Reading the interface between a nanobody and a SET domain-containing protein

The target, a SET domain-containing protein or one domain of it: MKYKPLPFYLTIKQSEVHGLGLFSLTEIPKDTTIGMTHIEIENDLIRTPLGGFINHADKSNCVKKKHNNKWFLKTNEDIKANQELTLTYDLYKP

The starting binder, a nanobody: QVQLQESGGGLVQAGGSLRLSCAASGSTFEDIIMGWYRQAPGKQREFVAISRGSDVLLAGSVKGRFTISRDNAKNTVYLQMNSLEPEDTAVYYCNVNVNGQDYWGQGTQVTVSA

Co-folded model of the target and the binder:
Amino acid sequence: MKYKPLPFYLTIKQSEVHGLGLFSLTEIPKDTTIGMTHIEIENDLIRTPLGGFINHADKSNCVKKKHNNKWFLKTNEDIKANQELTLTYDLYKP
Amino acid sequence: QVQLQESGGGLVQAGGSLRLSCAASGSTFEDIIMGWYRQAPGKQREFVAISRGSDVLLAGSVKGRFTISRDNAKNTVYLQMNSLEPEDTAVYYCNVNVNGQDYWGQGTQVTVSA
């Protein structure tokens, strides 16, 4: 498996919400697994580039899903082209 | 300015196969996202598949049955549809995104009979 920091359909752009953010280049459907945001190694929670660029929204269009020692970003609704991807902040701690 | 030419639709029995083609012209195309969407009567348009270079993303509902591929030299995207089911019946639209602007083909009808 080849690690890629961002899926081919995302880019990083200036956000209207906060600093830089993740944006979709095209429409993508609900329930798409975007990639890994965090991995826990020993007692350390290591944040990936994907996890570092996704911004907060109170009503986010993405959710996180834990699988073993990894957290994955998944779309929770259809995403339009040029739409910012967002997550509700509980990423910093379980 | 971007023009899309779709082909390959038609009537097929359940379990059968079809291959759709979409050629894009009128712009520089080496690194564009091309793909397929479909719309059944009375439903919203639904994502099917996209490709950029050698990377692909398919909707969960068509994984294992559909394959997307492209010929970058011809700026043409293909959708190979196998094991077709009546629920795959729809107008299939080619889409390209160039600089944030979506361009859509005219659509090609795919009808899968029981």
């Amino acid at each position: 498996m080849k690690y890629k920091p961002l899926p081919f359909y995302l880019t990083i752009k200036q956000s209207e919400v906060h600093g830089l953010g993740l944006f979709s280049l095209t429409e993508i459907p609900k329930d798409t697994t975007i990639g890994m945001t965090h991995i826990e190694i020993e007692n350390d929670l290591i944040r990936t580039p994907l996890g570092g660029f996704i911004n907060h929204a109170d009503k986010s269009n993405c959710v996180k899903k834990k699988h073993n020692n990894k957290w994955f970003l998944k779309t929770n609704e259809d995403i339009k082209a040029n739409q910012e991807l967002t997550l509700t902040y509980d990423l910093y701690k379980p | 300015q971007v023009q899309l030419q779709e082909s390959g639709g038609g009537l097929v029995q359940a379990g059968g196969s079809l291959r759709l083609s979409c050629a894009a012209s009128g712009s520089t195309f080496e690194d564009i996202i091309m793909g397929w969407y479909r719309q059944a009567p009375g439903k919203q348009r639904e994502f099917v598949a996209i490709s950029r270079g050698s990377d692909v993303l398919l909707a969960g509902s068509v994984k294992g049955r559909f394959t997307i591929s492209r010929d970058n030299a011809k700026n043409t995207v293909y959708l190979q549809m196998n094991s077709l089911e009546p629920e795959d019946t729809a107008v299939y639209y080619c889409n390209v995104n160039v600089n944030g602007q979506d361009y859509w083909g005219q659509g090609t009808q795919v009808t899968v009979s029981a």

The site lies in the target's loops, at Lys4, Phe8, Tyr9, Leu25 through Pro29, Thr32 and Ala81. Numbering is sequential along each chain, with no antibody scheme applied. All structures and outcomes here are computed, and no affinity has been measured. Each variant is made from and compared with the parent, the best design so far. Edits always refer to the binder, whose variable loops are CDR1, CDR2 and CDR3.

1. What does Ile33Leu do in CDR1? Prediction: Computed binding goes down. Ile33 packs against target Tyr9, Leu25 and Thr26, whereas the leucine variant cannot be docked with confidence. Both side chains are hydrophobic and equal in size, so the position of the branch may matter.

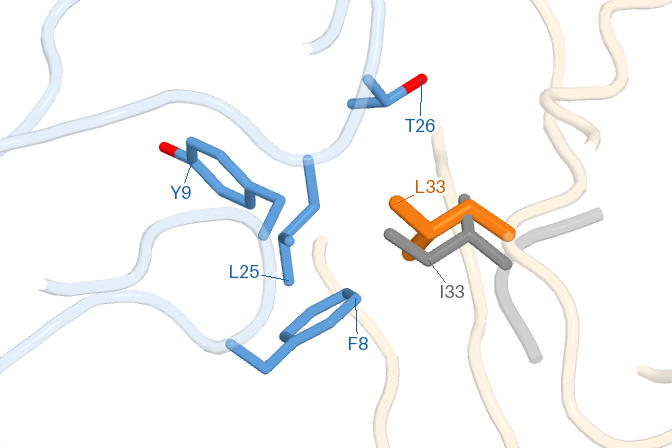
Ile33Leu near target Phe8, Tyr9, Leu25 and Thr26, with the old side chain gray, the new one orange and the target's residues blue. Dashes in these pictures mark polar contacts in a single prediction; the text counts only contacts that most of the models share.

2. How does Ile33Trp + Val56Trp + Leu57Ile, spanning CDR1 and CDR2, fare? Prediction: Predicted affinity is lower, and the pose is uncertain. In the parent, Val56 grazes target Phe8, while Leu57 rests on target Phe8, Tyr9 and Thr32. Two bulky indole rings may crowd this patch.

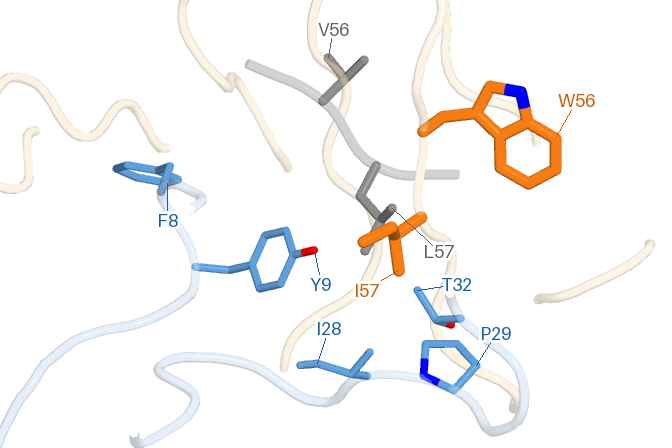
Leu57Ile and Val56Trp near target Phe8, Tyr9 and Thr32.

3. What follows from Asn97Ile in CDR3? Prediction: The edit is predicted to impair binding, leaving no reliable pose. Asn97 only brushes target Leu25 and Ala81, but a branched side chain unable to hydrogen-bond may suit this spot poorly.

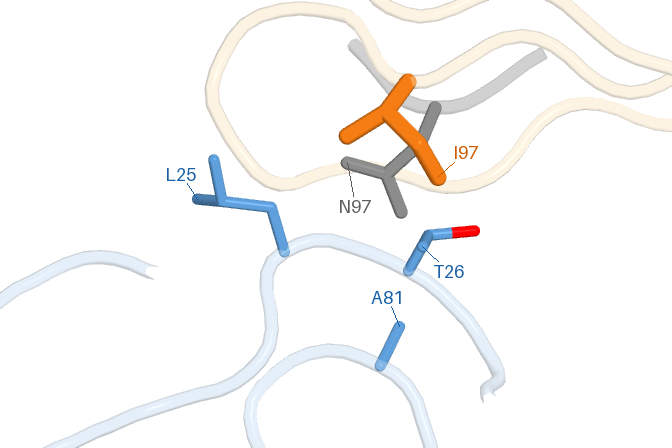
Asn97Ile near target Leu25, Thr26 and Ala81.

4. What about Arg52Ile + Gly100Ala, in CDR2 and CDR3? Prediction: This is a predicted loss, with the binder's placement in doubt. Arg52 lies against target Phe8 and hydrogen-bonds to its backbone, which isoleucine's side chain cannot do. Gly100's backbone bonds to target Asn82, and alanine might restrict that loop shape.

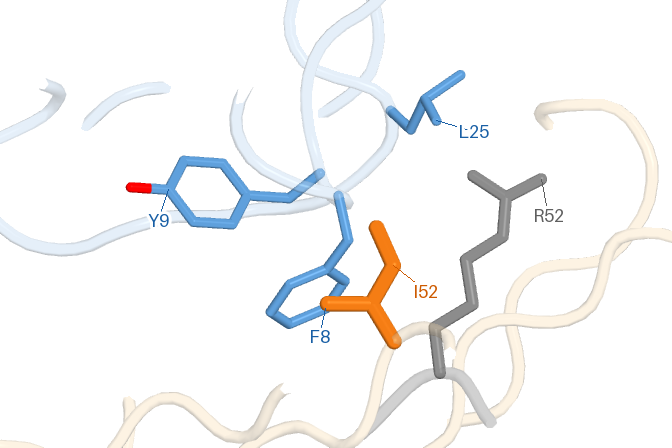
Arg52Ile near target Phe8, Tyr9 and Leu25, with the variant laid onto the parent's pose.

5. How does Asn95Ser in CDR3 affect the complex? Prediction: It is predicted to stabilize the complex, and the variant becomes the parent. Asn95 skims target Thr26, and the smaller serine has no lasting target contact. The benefit may be indirect, since binder Asn97 now hydrogen-bonds to target Leu25's backbone and packs against target Thr26.

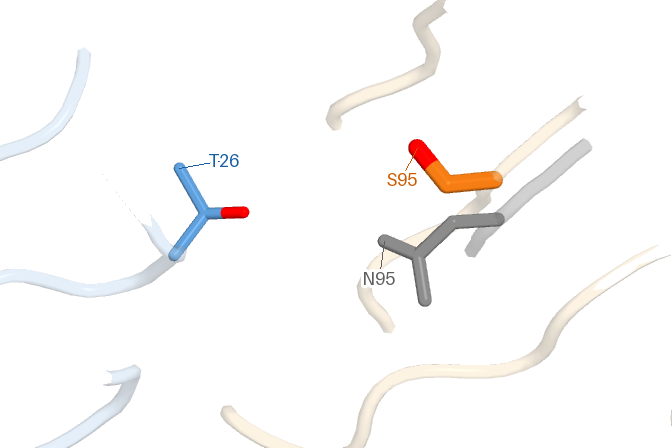
Asn95Ser near target Thr26.

6. What does Asn97Arg + Asp102Phe do in CDR3? Prediction: Predicted affinity is much higher, and both edits carry forward. Arg97 keeps the bond to target Leu25's backbone and packs against that residue instead of Thr26. Asp102 sits near the like charge of target Glu27, whereas Phe102 lies on target Thr26 and Ala81. Relieved repulsion and new packing plausibly outweigh lost hydrogen bonds from binder Tyr37 and Gly100, though the edits' shares are unknown.

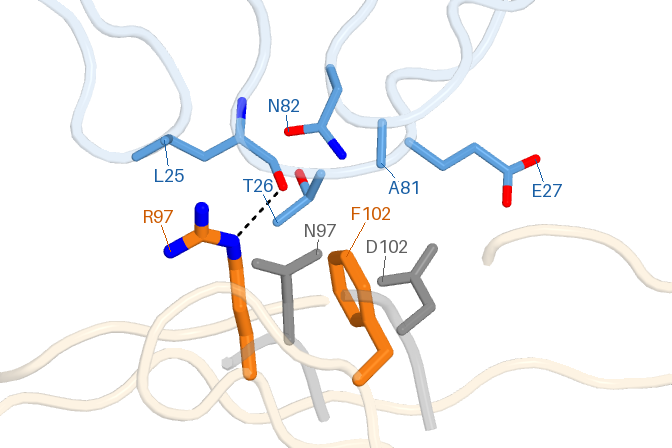
Asn97Arg and Asp102Phe near target Leu25, Thr26, Glu27 and Ala81.

7. What comes of Gly53Glu in CDR2? Prediction: Computed binding is about the same, so the parent stays. Neither residue touches the target consistently, which probably explains why an added charge matters little.

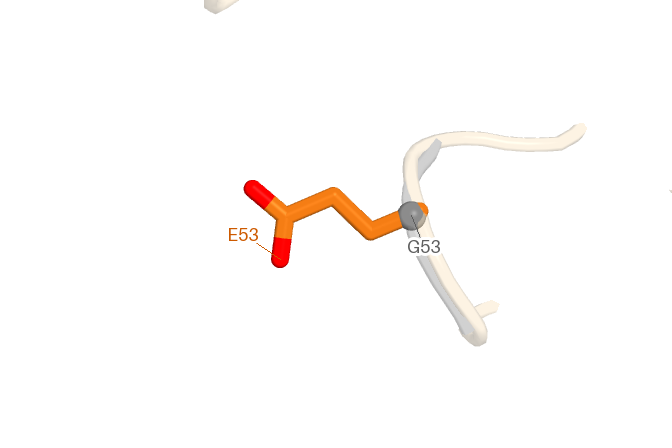
Gly53Glu, with no target residue close enough to draw.

8. And Gly53Glu + Val98Phe, in CDR2 and CDR3? Prediction: Predicted affinity is essentially unchanged, and neither edit is kept. Glu53 now grazes target Lys4 without forming a salt bridge. Position 98 makes no regular target contact as valine or phenylalanine.

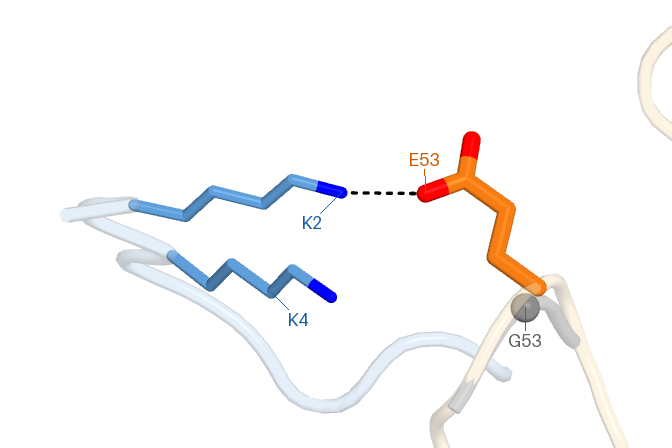
Gly53Glu near target Lys2 and Lys4.

9. How does Arg52Asp + Ala59Pro + Phe102Glu, across CDR2 and CDR3, compare? Prediction: The predicted loss is large, and no dependable pose emerges. Aspartate lacks the long arm that Arg52 lays on target Phe8, and Glu102 may restore the repulsion with target Glu27. Proline could also distort the loop where Ala59 brushes target Pro29.

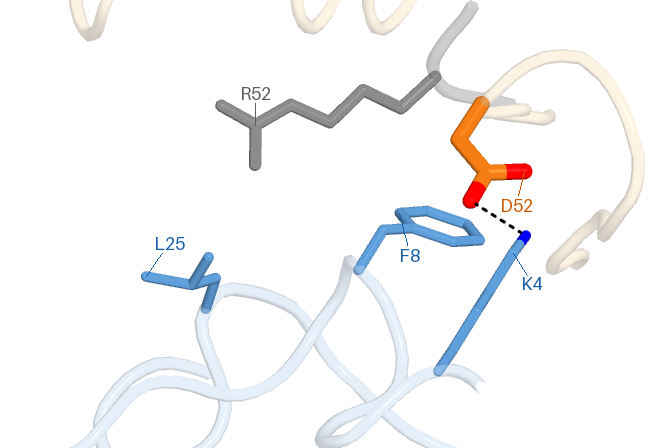
Arg52Asp near target Lys4, Phe8 and Leu25.

10. What does Ile50Asn + Val56Ile do in CDR2? Prediction: Computed binding goes down. Ile50 packs against target Phe8 and Thr26, while Asn50 keeps the former contact and hydrogen-bonds to the latter. Position 56 still only grazes target Phe8. The new bond may not repay the cost of burying a polar group.

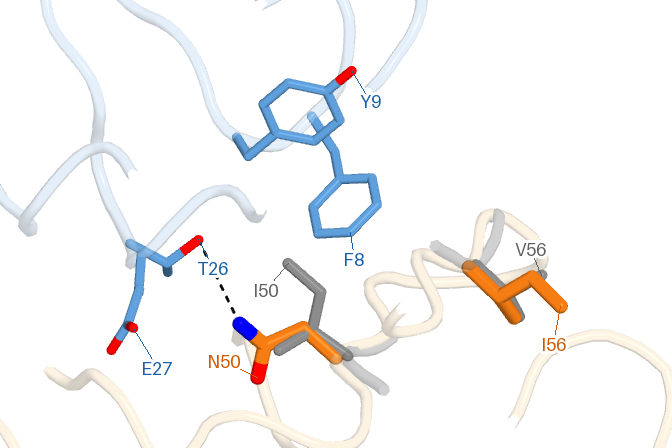
Ile50Asn and Val56Ile near target Phe8, Tyr9 and Thr26.

11. What about Ser51Arg + Leu57Ile + Ala59Thr, all in CDR2? Prediction: These edits are predicted to destabilize the complex greatly. Arg51, like serine, hardly reaches target Phe8. Ile57 keeps target Phe8 and Tyr9 but loses Thr32, and Thr59 gives up a light touch on target Pro29. Binder Tyr37 and Arg97 gain hydrogen bonds, so the contacts explain the drop poorly.

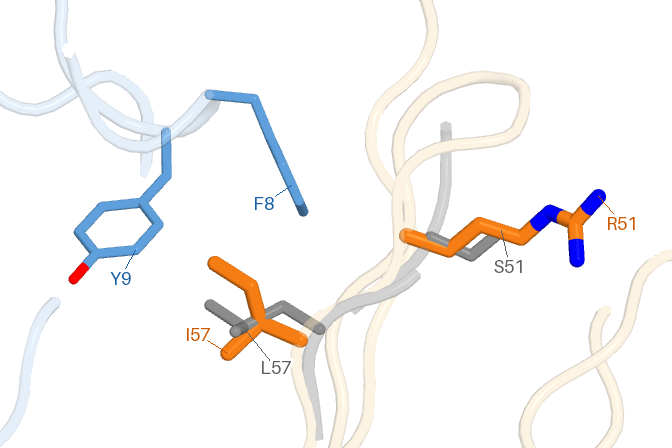
Leu57Ile and Ser51Arg near target Phe8 and Tyr9, with the parent laid onto the new pose.

12. How does Ser51Lys + Arg52Ile + Phe102Ser, in CDR2 and CDR3, fare? Prediction: Predicted affinity is far lower, and the docking is uncertain. Besides adding a charge near target Phe8, the edits remove the arginine bonded to its backbone and the ring covering target Thr26 and Ala81. Any of these could contribute.

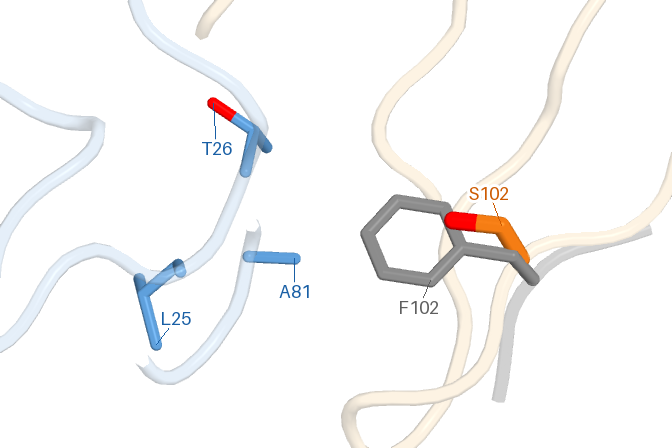
Phe102Ser near target Leu25, Thr26 and Ala81, with the variant laid onto the parent's pose.

13. What follows from Ser51Val + Phe102Leu, in CDR2 and CDR3? Prediction: The pair is predicted to impair binding. Position 51 remains marginal to target Phe8, but Leu102 only skims target Thr26 and Ala81, where phenylalanine packs. A broad ring may cover that surface better.

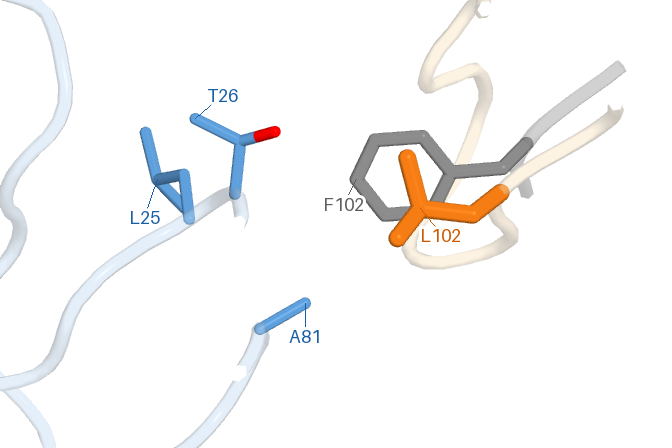
Phe102Leu near target Leu25, Thr26 and Ala81.

14. What does Phe29Val + Ile32Asp + Ser54Glu do across CDR1 and CDR2? Prediction: Computed binding goes up, and this variant becomes the parent. None of these positions holds a target contact before or after. However, binder Ile33 gains packing on target Phe8, and binder Ile50 on target Tyr9, suggesting that the loops settle differently.

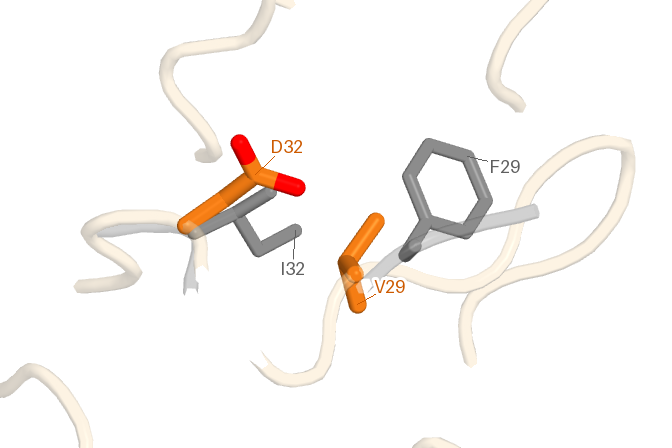
Phe29Val and Ile32Asp, with no target residue close enough to draw.

15. What about Asp55Ile + Phe102Leu, in CDR2 and CDR3? Prediction: This is a large predicted loss, without a trustworthy pose. Asp55 forms a salt bridge with target Lys4 and rests on target Phe8. Isoleucine cannot pair with that charge, and Leu102 may again cover too little.

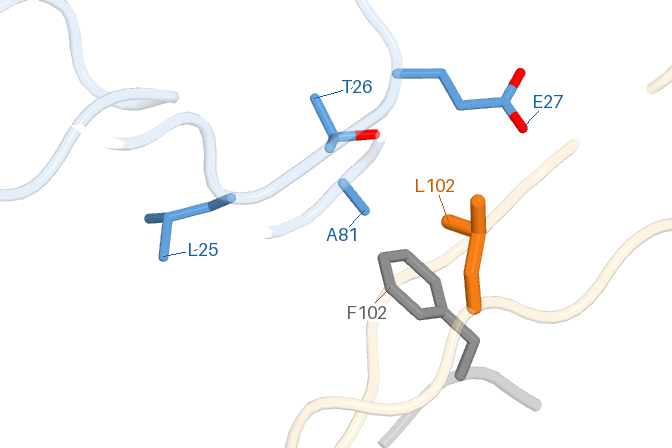
Phe102Leu near target Thr26, Glu27 and Ala81.

16. How does Ile33Phe + Arg52Phe, in CDR1 and CDR2, compare? Prediction: Computed binding falls sharply. Position 33 still packs against target Phe8, Leu25 and Thr26, and position 52 against target Phe8. The rings may displace their neighbors, as binder Ile50 loses target Tyr9 and binder Leu57 shifts from target Thr32 to Ile28 and Pro29.

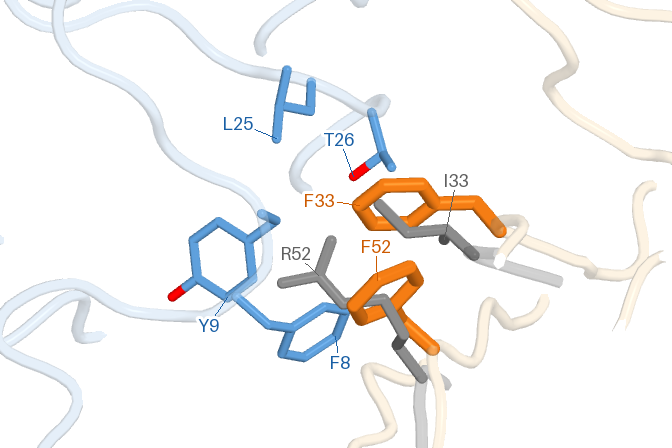
Ile33Phe and Arg52Phe near target Phe8, Tyr9, Leu25 and Thr26.

17. What comes of Ile50Tyr + Asp55Ser + Ala59Ser in CDR2? Prediction: Predicted affinity is much lower, with the pose unresolved. Tyrosine may be too large for Ile50's place against target Phe8, Tyr9 and Thr26, and Ser55 lacks the charge to pair with target Lys4. The effect of Ser59, near target Pro29, is unclear.

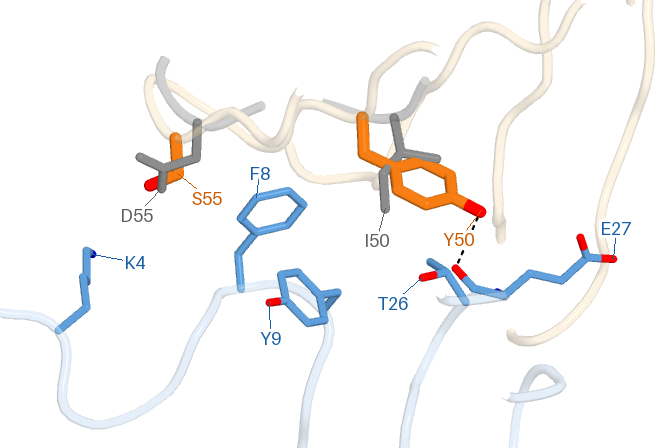
Ile50Tyr and Asp55Ser near target Lys4, Phe8, Tyr9 and Thr26.

18. What does Arg97Met + Phe102Ile do in CDR3? Prediction: The pair is predicted to impair binding severely. Met97 packs against target Thr26 but loses arginine's packing and backbone bond with target Leu25. Ile102 no longer holds target Thr26 or Ala81, so both of this loop's anchors appear compromised.

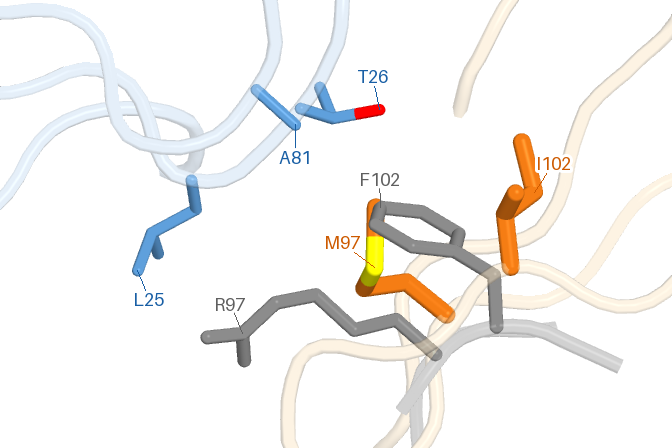
Arg97Met and Phe102Ile near target Leu25, Thr26 and Ala81.

19. And Asp55Glu + Leu57Asn + Phe102Tyr, across CDR2 and CDR3? Prediction: Computed binding drops steeply, and the binder cannot be placed reliably. Glu55 keeps the charge facing target Lys4 but is longer, and Tyr102 adds a hydroxyl to the ring. Asn57 makes the side chain against target Tyr9 and Thr32 polar. The cause cannot be narrowed to one edit.

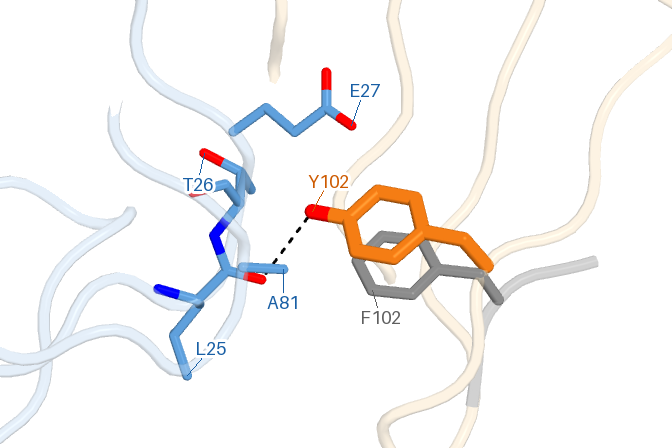
Phe102Tyr near target Thr26, Glu27 and Ala81.

The best design is variant 14, which carries Phe29Val + Ile32Asp + Ser54Glu + Asn95Ser + Asn97Arg + Asp102Phe. Its predicted affinity is far above that of the start, and its interface is modelled with confidence.

Its sequence: QVQLQESGGGLVQAGGSLRLSCAASGSTVEDDIMGWYRQAPGKQREFVAISRGEDVLLAGSVKGRFTISRDNAKNTVYLQMNSLEPEDTAVYYCSVRVNGQFYWGQGTQVTVSA

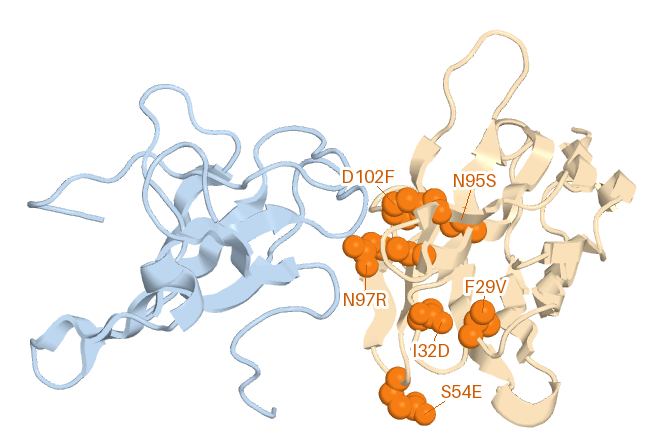
The final complex, with the target pale blue, the binder pale orange and side chains that differ from the start as orange spheres.

The predictions favor medium-sized aliphatic side chains at binder Ile33, Ile50 and Leu57, which together cover target Phe8, Tyr9, Leu25, Thr26 and Thr32. Beside them, they favor the long arm of Arg52 on target Phe8 and the acidic Asp55 opposite target Lys4. In CDR3, they favor a small Ser95, an Arg97 able to hydrogen-bond to target Leu25's backbone, and the Phe102 ring on target Thr26 and Ala81. The binder's framework, never edited, supplies a salt bridge from Arg45 to target Glu27, packing from Tyr37 and Phe47 on that same residue, and Phe47's contact with target Pro29.

The predictions disfavor an acid at binder position 102 near target Glu27, smaller side chains in place of Phe102, aromatic bulk at 33 or 50, polar replacements at 50 or 57, and nonpolar ones at 97. Most of this evidence comes from combined edits, so each position's share is uncertain. Even leucine for Ile33 is a predicted loss on its own, which suggests that this target needs matching shape as well as matching chemistry.